# A nanobody against a DUF4280 domain-containing protein from Paenibacillus

This site poses a problem of mixed chemistry. It consists mostly of loops, where lysine and arginine side chains lie close to exposed backbone and a few nonpolar groups. A binder has to accommodate all three while replacing the hydrogen bonds that these loops would otherwise make with water.

The target is a DUF4280 domain-containing protein from Paenibacillus, possibly a single domain of it, and the binder is a 119-residue nanobody. None of these binders has been made or assayed, so all structures and effects on binding are predictions.

Target sequence: MSGGGNESATIIAGQGASESYVVAGAIISCNWGTKRMRLKTPLSHGVYIQKQAQLNIGDYMLGTNIMPFERCMSQSNPAVVAAGGIAPCTPIIALPWTNGKTETKVGGLPALLNCSKNSCLYCGTISIEDDGQGV

Starting nanobody: QVQLVESGGGLVQPGGSLRLSCAASGSTFRFYYMGWYRQAPGEQRESVASMNYHGGTNYADSVKGRFTISRDNAKNTVALQMNSLKPEDTAVYYCHAEDSGVDPSDNYWGQGTQVTVSS

A model of the two together, with the target as the first chain:
């Protein structure tokens, strides 16, 4: 594997075309949200793919990496119930992304993959719809 | 630009059914947050039903169990099946679309279609 903790890194795609590394600018969604959002990293881990900061499974902090999906429609969200079915998105994301690339470390944690998932405590599934490498 | 055209409104007796349809024109319909709103004379426009781009739905309490929102991406349409209609459902019904893309999005409204429920 190439790539590492330096400012210039090469991408090594997984076997076949079904697996890819995720960079800042990737598009994510919540299945109960009303708007898709881009993943962010204000501070790079020092690993880049074509000058785009590579992400890891630790990039899940609300307001830092993951922005609210505008509005929420989840009936598991008390604000949604109180407002009659839709309310501002205020996600609670307590755990790292799953399905990272354990053999590839970015900033000391497994690299984030297009197949990685996260969840909101209000029963939302957060998916990566675009790995950001084509931006 | 997205243009929305509603159809299927009319006069119906209490307990009857109507199916409203909204045809969307423009680019990709797939990523739109779609909804139906209604407005009775002298009242504010209210949300009736909506569907996000993943198929998640929301209904006003007054219509739950009676109305069903659906979409057909192949035909670029969204529909509202209205069953067990009541006089209080009388209103102009509007189709609404909002682009759920990552950039700031525009809101689009149809011209409205009248639904009248009376005996």
């Amino acid at each position: 594997m190439s790539g590492g903790g330096n400012e210039s890194a090469t991408i090594i795609a997984g076997q076949g075309a079904s697996e890819s590394y995720v960079v800042a600018g990737a598009i994510i969604s919540c299945n109960w949200g009303t708007k898709r959002m881009r993943l962010k990293t204000p501070l790079s881990h020092g690993v880049y793919i074509q000058k785009q900061a590579q992400l890891n499974i630790g990039d899940y902090m609300l307001g830092t990496n993951i922005m609210p999906f505008e509005r929420c429609m989840s009936q598991s969200n008390p604000a949604v119930v109180a407002a009659g079915g839709i309310a501002p998105c205020t996600p609670i994301i307590a755990l790292p992304w799953t399905n990272g690339k354990t053999e590839t470390k970015v900033g000391g944690l497994p690299a984030l993959l297009n197949c990685s998932k996260n969840s909101c405590l209000y029963c939302g599934t957060i998916s990566i719809e675009d790995d950001g490498q084509g931006v | 630009q997205v243009q929305l055209v509603e159809s299927g409104g009319g006069l119906v007796q209490p307990g009857g059914s109507l199916r409203l349809s909204c045809a969307a024109s423009g680019s990709t319909f797939r990523f739109y947050y779609m909804g139906w709103y209604r407005q009775a004379p002298g009242e504010q426009r209210e949300s009736v039903a909506s569907m996000n781009y993943h198929g998640g739905t929301n209904y006003a309490d007054s219509v739950k169990g009676r109305f069903t929102i659906s979409r057909d991406n192949a035909k670029n349409t969204v529909a509202l099946q209205m069953n067990s209609l009541k006089p209080e459902d009388t209103a102009v019904y509007y189709c609404h679309a909002e682009d759920s893309g990552v950039d700031p999005s525009d809101n689009y409204w149809g011209q409205g279609t009248q639904v009248t429920v009376s005996s």

Numbering runs sequentially along each chain and follows no antibody scheme. Each design is built on, and compared with, the parent sequence, meaning the best design up to that point.

## CDR3 and the target's basic residues

The first design combines H54M, D99W and V102D, and it is expected to be a much weaker binder. In the parent, binder His54 hydrogen-bonds to target Ser29, Asp99 grazes target Lys35, and Val102 rests against target Ile27, Arg36, Met37 and Arg38. The variant has no reliable modelled pose. Losing the hydrogen bond or putting a charge beside Ile27 could be costly, but the effects cannot be separated.

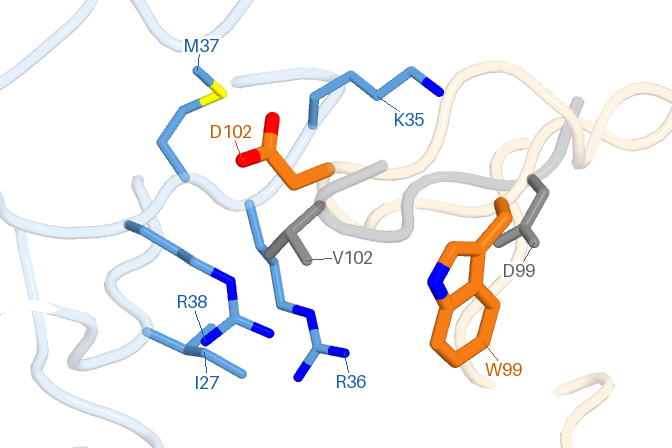
V102D and D99W near target Ile27 and Lys35 to Arg38, with old side chains in gray, new ones in orange and target residues in blue. In every panel, a dashed line is a polar contact in that particular model; only those that persist from model to model count as bonds in the text.

With Y33D, S50T and S105A, the prediction is again a far weaker binder. Binder Tyr33 lies against target Thr34 and Met73, whereas Ser50 and Ser105 only brush target Met73 and Lys35, respectively. No dependable complex emerges. Trading an aromatic ring for a short carboxylate is the most plausible cause, though it is not tested alone.

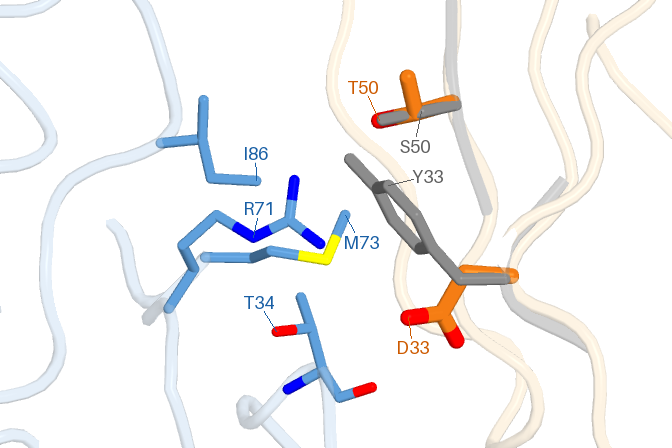
Y33D and S50T, overlaid on the parent's pose, with target Thr34, Arg71, Met73 and Ile86.

E98Y on its own is expected to give a weaker binder. Binder Glu98 forms a salt bridge with target Arg71 while sitting near the like charge of Glu70. Tyrosine removes both the attraction and the repulsion, and its placement is uncertain. The result suggests that the salt bridge is worth more than the repulsion costs, or that the ring fits poorly.

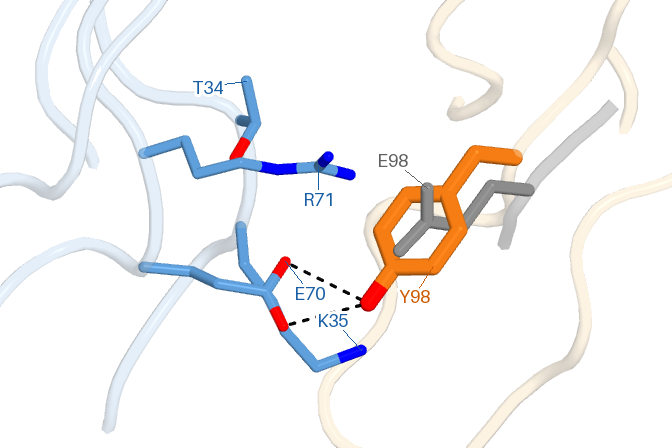
E98Y beside target Thr34, Lys35, Glu70 and Arg71.

Pairing D99K with S105V yields what should be a much weaker binder. Both binder positions make only glancing contact with target Lys35, and the variant cannot be placed with confidence. Those slight contacts explain little, although a new lysine near Lys35 could be repelled.

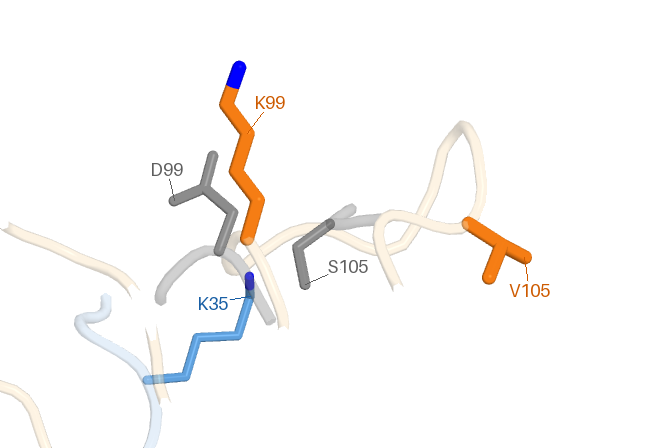
S105V and D99K, overlaid on the parent's pose, near target Lys35.

## CDR2 and the surface around target Met73

The N58V design is expected to be a stronger binder. Binder Asn58 lies against target Gly85, and valine keeps that contact while also reaching Met73. A small hydrocarbon side chain probably suits the methionine better than a polar amide does. N58V enters the parent sequence.

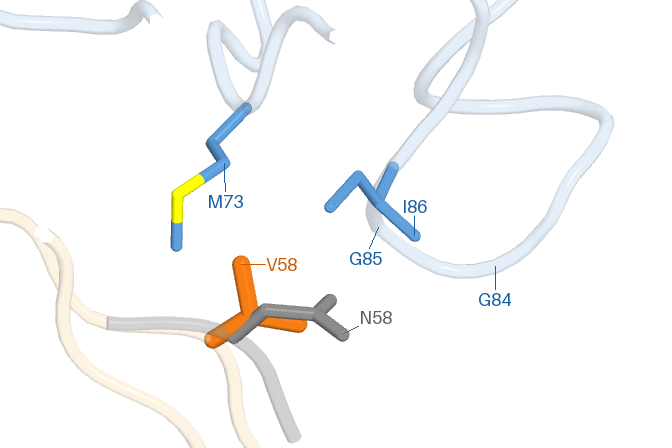
N58V with target Met73, Gly84, Gly85 and Ile86.

G56W together with E98W is predicted to make a far weaker binder. Binder Gly56 scarcely meets target Trp32 and Met73, while Glu98 pairs with target Arg71. With both tryptophans present, the model finds no convincing pose. Crowding at position 56 is possible, but the lost salt bridge is a competing explanation.

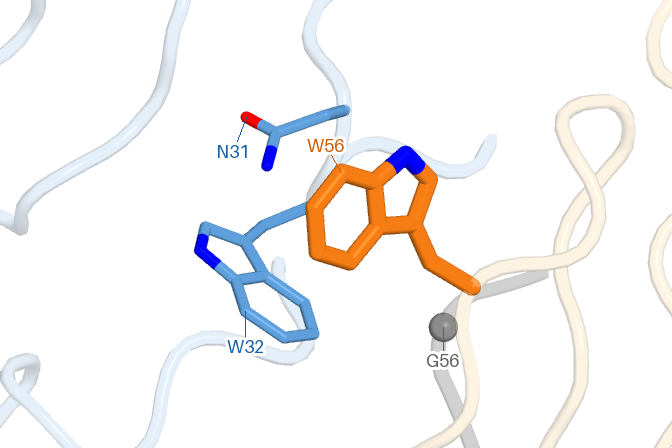
G56W next to target Asn31 and Trp32.

For Y33A, G56K and S100L, the expectation is a much weaker binder. In the parent, Tyr33 covers target Thr34, Met73 and Ile86, and Gly56 sits at the edge of target Trp32 and Met73. Binder Ser100 hydrogen-bonds to the backbone of target Thr34 and pairs backbone to backbone with Arg36. The new arrangement is unresolved, so the missing ring, added charge and lost hydroxyl all remain suspects.

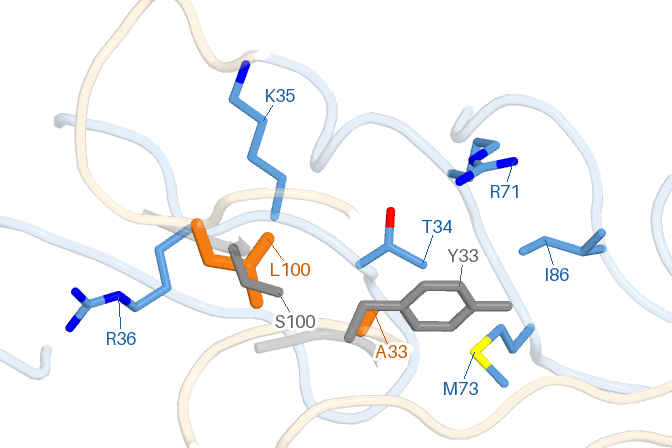
S100L and Y33A with target Thr34, Lys35, Arg36, Arg71, Met73 and Ile86.

Combining H54S and G56T produces a design expected to be a stronger binder. Ser54 gives up the histidine's hydrogen bonds to target Ser29 and Glu129, bonding instead to the backbone of Asn31. Thr56 packs against target Trp32 and Met73, which glycine hardly reached.

Elsewhere, binder Tyr33 gains contact with target Arg71, while CDR3 loses hydrogen bonds from Ser100 to target Thr34 and from Gly101 and Asp103 to target Lys35. A closer CDR2 fit may outweigh those losses, though neither mutation can take sole credit. Both are carried forward.

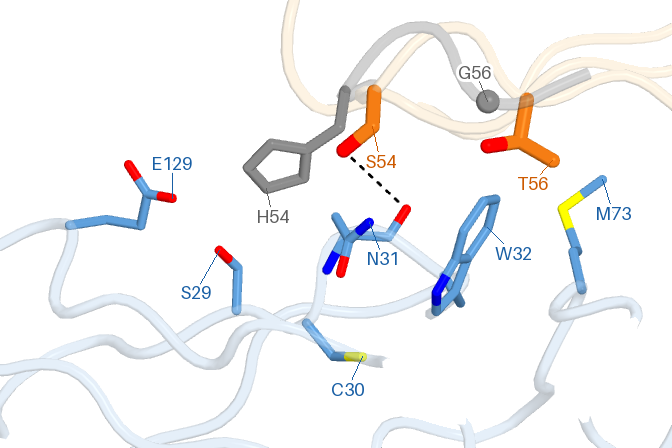
H54S and G56T among target Ser29, Asn31, Trp32, Met73 and Glu129.

## The target segment from Ser29 to Arg36

The design bearing Y53F, S100D and D103T is expected to be a stronger binder. Binder Tyr53 touches target Ser29 and Gly33 through Arg36, and hydrogen-bonds to the backbone of Cys30. Phenylalanine lacks the hydroxyl and settles on just Ser29 and Cys30. Asp100 keeps the backbone pairing with target Arg36 and adds a salt bridge to it.

Position 103 goes from brushing target Lys35 to having no persistent contact, and binder Val102 loses target Arg38. Meanwhile, binder Asp99 gains a backbone hydrogen bond and a salt bridge with Lys35. Better charge pairing is a reasonable reading of the gain, and all three mutations join the parent sequence.

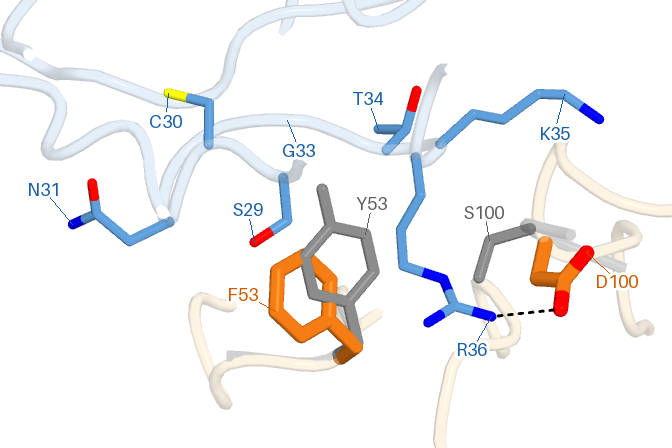
Y53F and S100D along target Ser29, Cys30, Gly33, Lys35 and Arg36.

F53L with S54T is predicted to be a far weaker binder. The parent sets its Phe53 ring against target Ser29 and Cys30, with Ser54 bonded to the Asn31 backbone. The variant has no trustworthy pose. Leucine's different shape or threonine's extra methyl group may disturb a close fit.

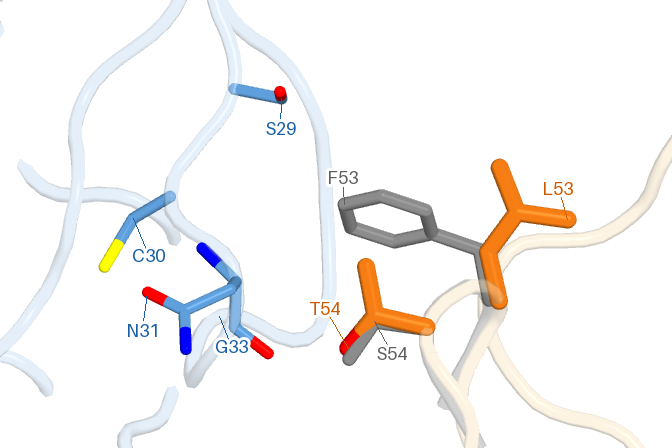
F53L and S54T, overlaid on the parent's pose, with target Ser29, Cys30, Asn31 and Gly33.

Y33A alone is expected to leave a much weaker binder. Binder Tyr33 spans target Thr34, Arg71, Met73 and Ile86, but alanine reaches only Thr34. Binder Phe53 picks up target Gly33 and Thr34, while Asp99 loses its backbone hydrogen bond to target Lys35. This isolated mutation suggests that the ring ties separate target loops together, which could also help explain the earlier designs that replace it.

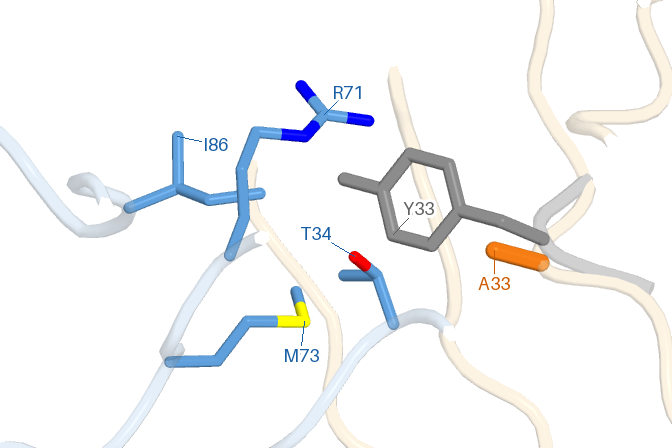
Y33A facing target Thr34, Arg71, Met73 and Ile86.

A much weaker binder is also expected from F31I plus N52D. Binder Phe31 rests on target Arg36, and Asn52 hydrogen-bonds to the backbone of target Asn31 and Gly33 while touching Met73. The model cannot settle on a complex. Isoleucine offers arginine no aromatic face, and aspartate cannot donate hydrogen bonds as an amide does, so either could be responsible.

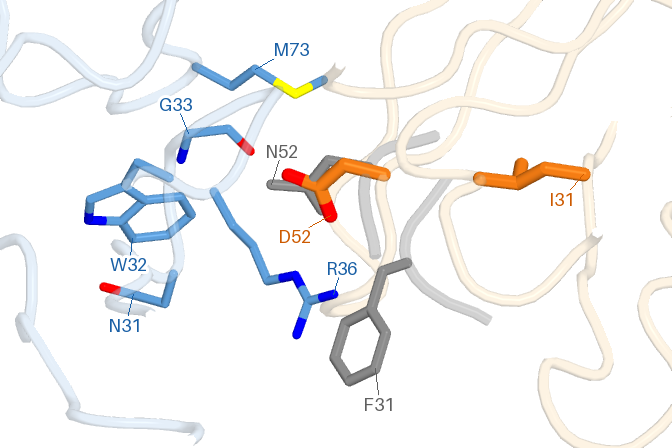
N52D and F31I, overlaid on the parent's pose, near target Asn31, Gly33, Arg36 and Met73.

Y33A, F53L and E98K together should make a far weaker binder. They remove the binder rings that cover target Met73 and Ser29, and they reverse the charge facing target Arg71. No pose is well supported. Since Y33A is already very costly in the predictions, this says little about the other two mutations.

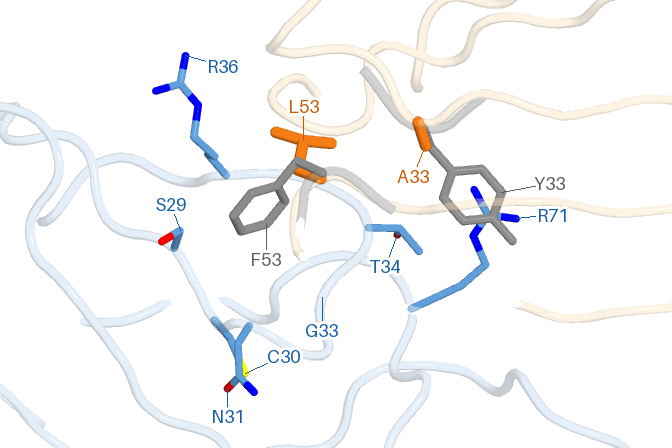
Y33A and F53L, overlaid on the parent's pose, with target Ser29, Cys30, Thr34 and Arg71.

The single mutation N52Q is expected to give a much weaker binder. Glutamine keeps the amide with which binder Asn52 engages the backbone of target Asn31 and Gly33, yet the variant has no credible placement. Its extra methylene probably pushes the amide out of position. Together with the aspartate design, this suggests a need for both the right length and the right hydrogen-bonding groups.

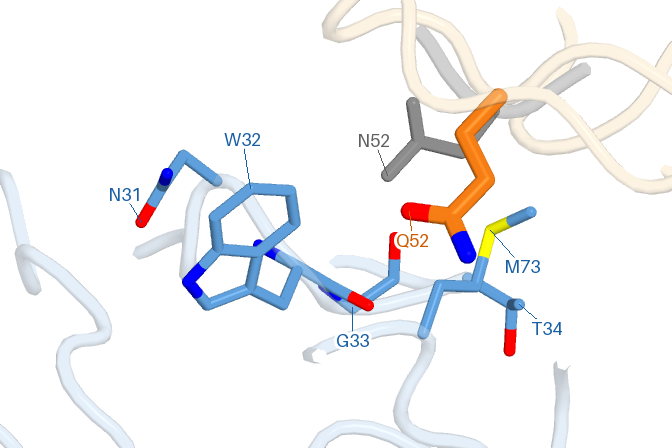
N52Q, overlaid on the parent's pose, beside target Asn31, Trp32, Gly33 and Met73.

## Binder position 56 and the contacts on either side

With T56L, E98W and D100Q, the design is expected to be a far weaker binder. Binder Thr56 packs against target Trp32 and Met73, while Glu98 and Asp100 pair with target Arg71 and Arg36, respectively. The new contacts cannot be modelled reliably. Removing both carboxylates plausibly hurts, which obscures any effect of the leucine.

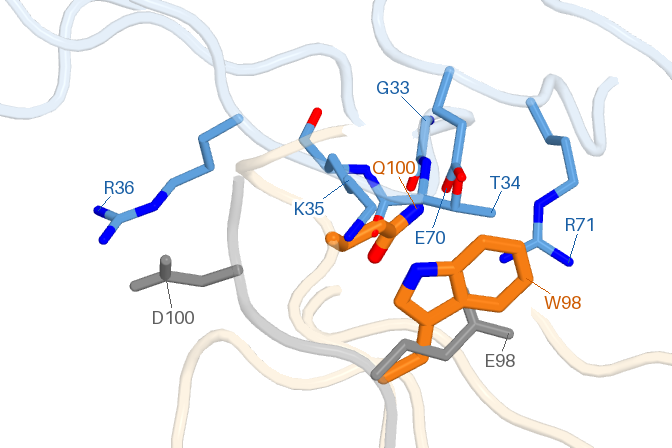
E98W and D100Q near target Lys35, Arg36, Glu70 and Arg71.

The combination of Y33K, S54L and T56K likewise gives a much weaker predicted binder. It replaces the Tyr33 ring, the Ser54 hydroxyl near target Asn31, and the compact Thr56 against target Trp32 and Met73. Its position on the target is uncertain. Lost packing may be compounded by bringing lysines to an already basic site.

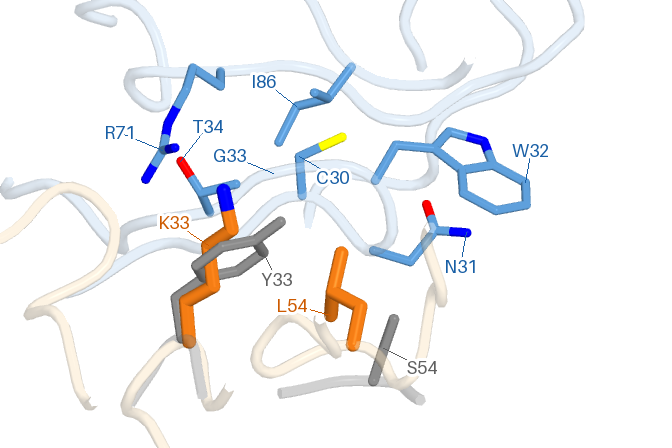
Y33K and S54L, overlaid on the parent's pose, with target Asn31, Thr34, Arg71 and Ile86.

F53N with T56P is expected to be a weaker binder. Asn53 makes no lasting target contact where phenylalanine covered Ser29 and Cys30. Pro56 still packs against target Trp32 and Met73, and binder Val58 gains target Ile86. The contacts point to the missing ring, although proline could also strain the loop.

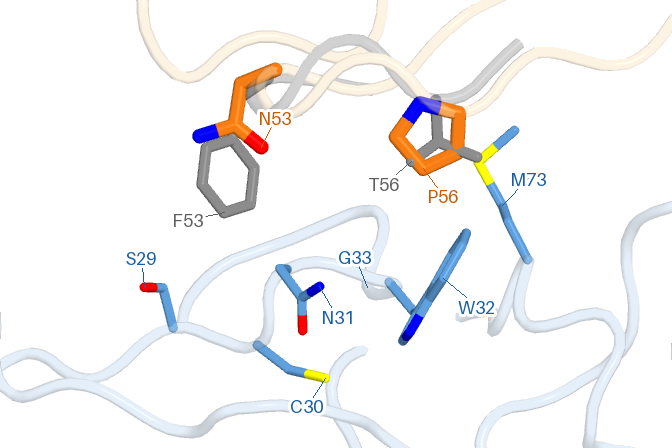
F53N and T56P with target Ser29, Cys30, Trp32 and Met73.

## The whole interface

The best design carries Y53F, H54S, G56T, N58V, S100D and D103T. It is expected to be a much stronger binder than the starting nanobody, and its interface is predicted with confidence.

Final nanobody: QVQLVESGGGLVQPGGSLRLSCAASGSTFRFYYMGWYRQAPGEQRESVASMNFSGTTVYADSVKGRFTISRDNAKNTVALQMNSLKPEDTAVYYCHAEDDGVTPSDNYWGQGTQVTVSS

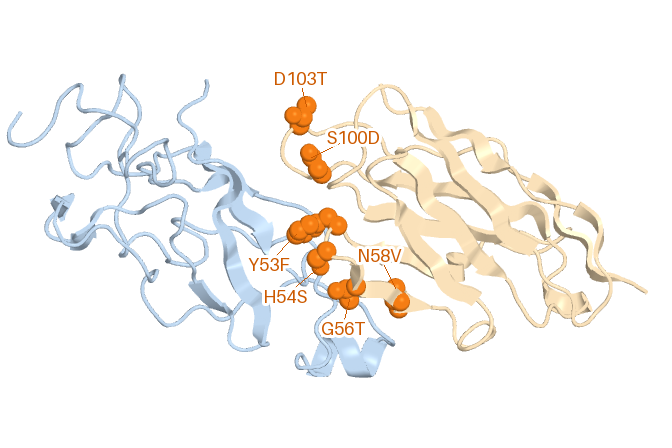
The final complex, with the target in pale blue, the binder in pale orange and the side chains that differ from the start as orange spheres.

The predictions favor a binder with tyrosine at position 33, spanning target Thr34, Arg71, Met73 and Ile86, and asparagine at 52, bonded to the backbone of target Asn31 and Gly33. Single mutations support both choices, along with glutamate at 98 opposite target Arg71 and valine at 58 against target Met73 and Gly85.

Combined mutations give less direct support for an aromatic ring at binder position 53, a small hydroxyl side chain at 54, a compact threonine at 56, and aspartates at 99 and 100 facing target Lys35 and Arg36. Binder Phe31 and Val102 supply packing around target Arg36 and Ile27, though neither is varied alone.

The predictions argue against shrinking Tyr33, lengthening Asn52 or removing the acids that face the basic residues. Added lysines and bulky side chains at 54 or 56 also look unfavorable, with the caveat that they only appear alongside other mutations.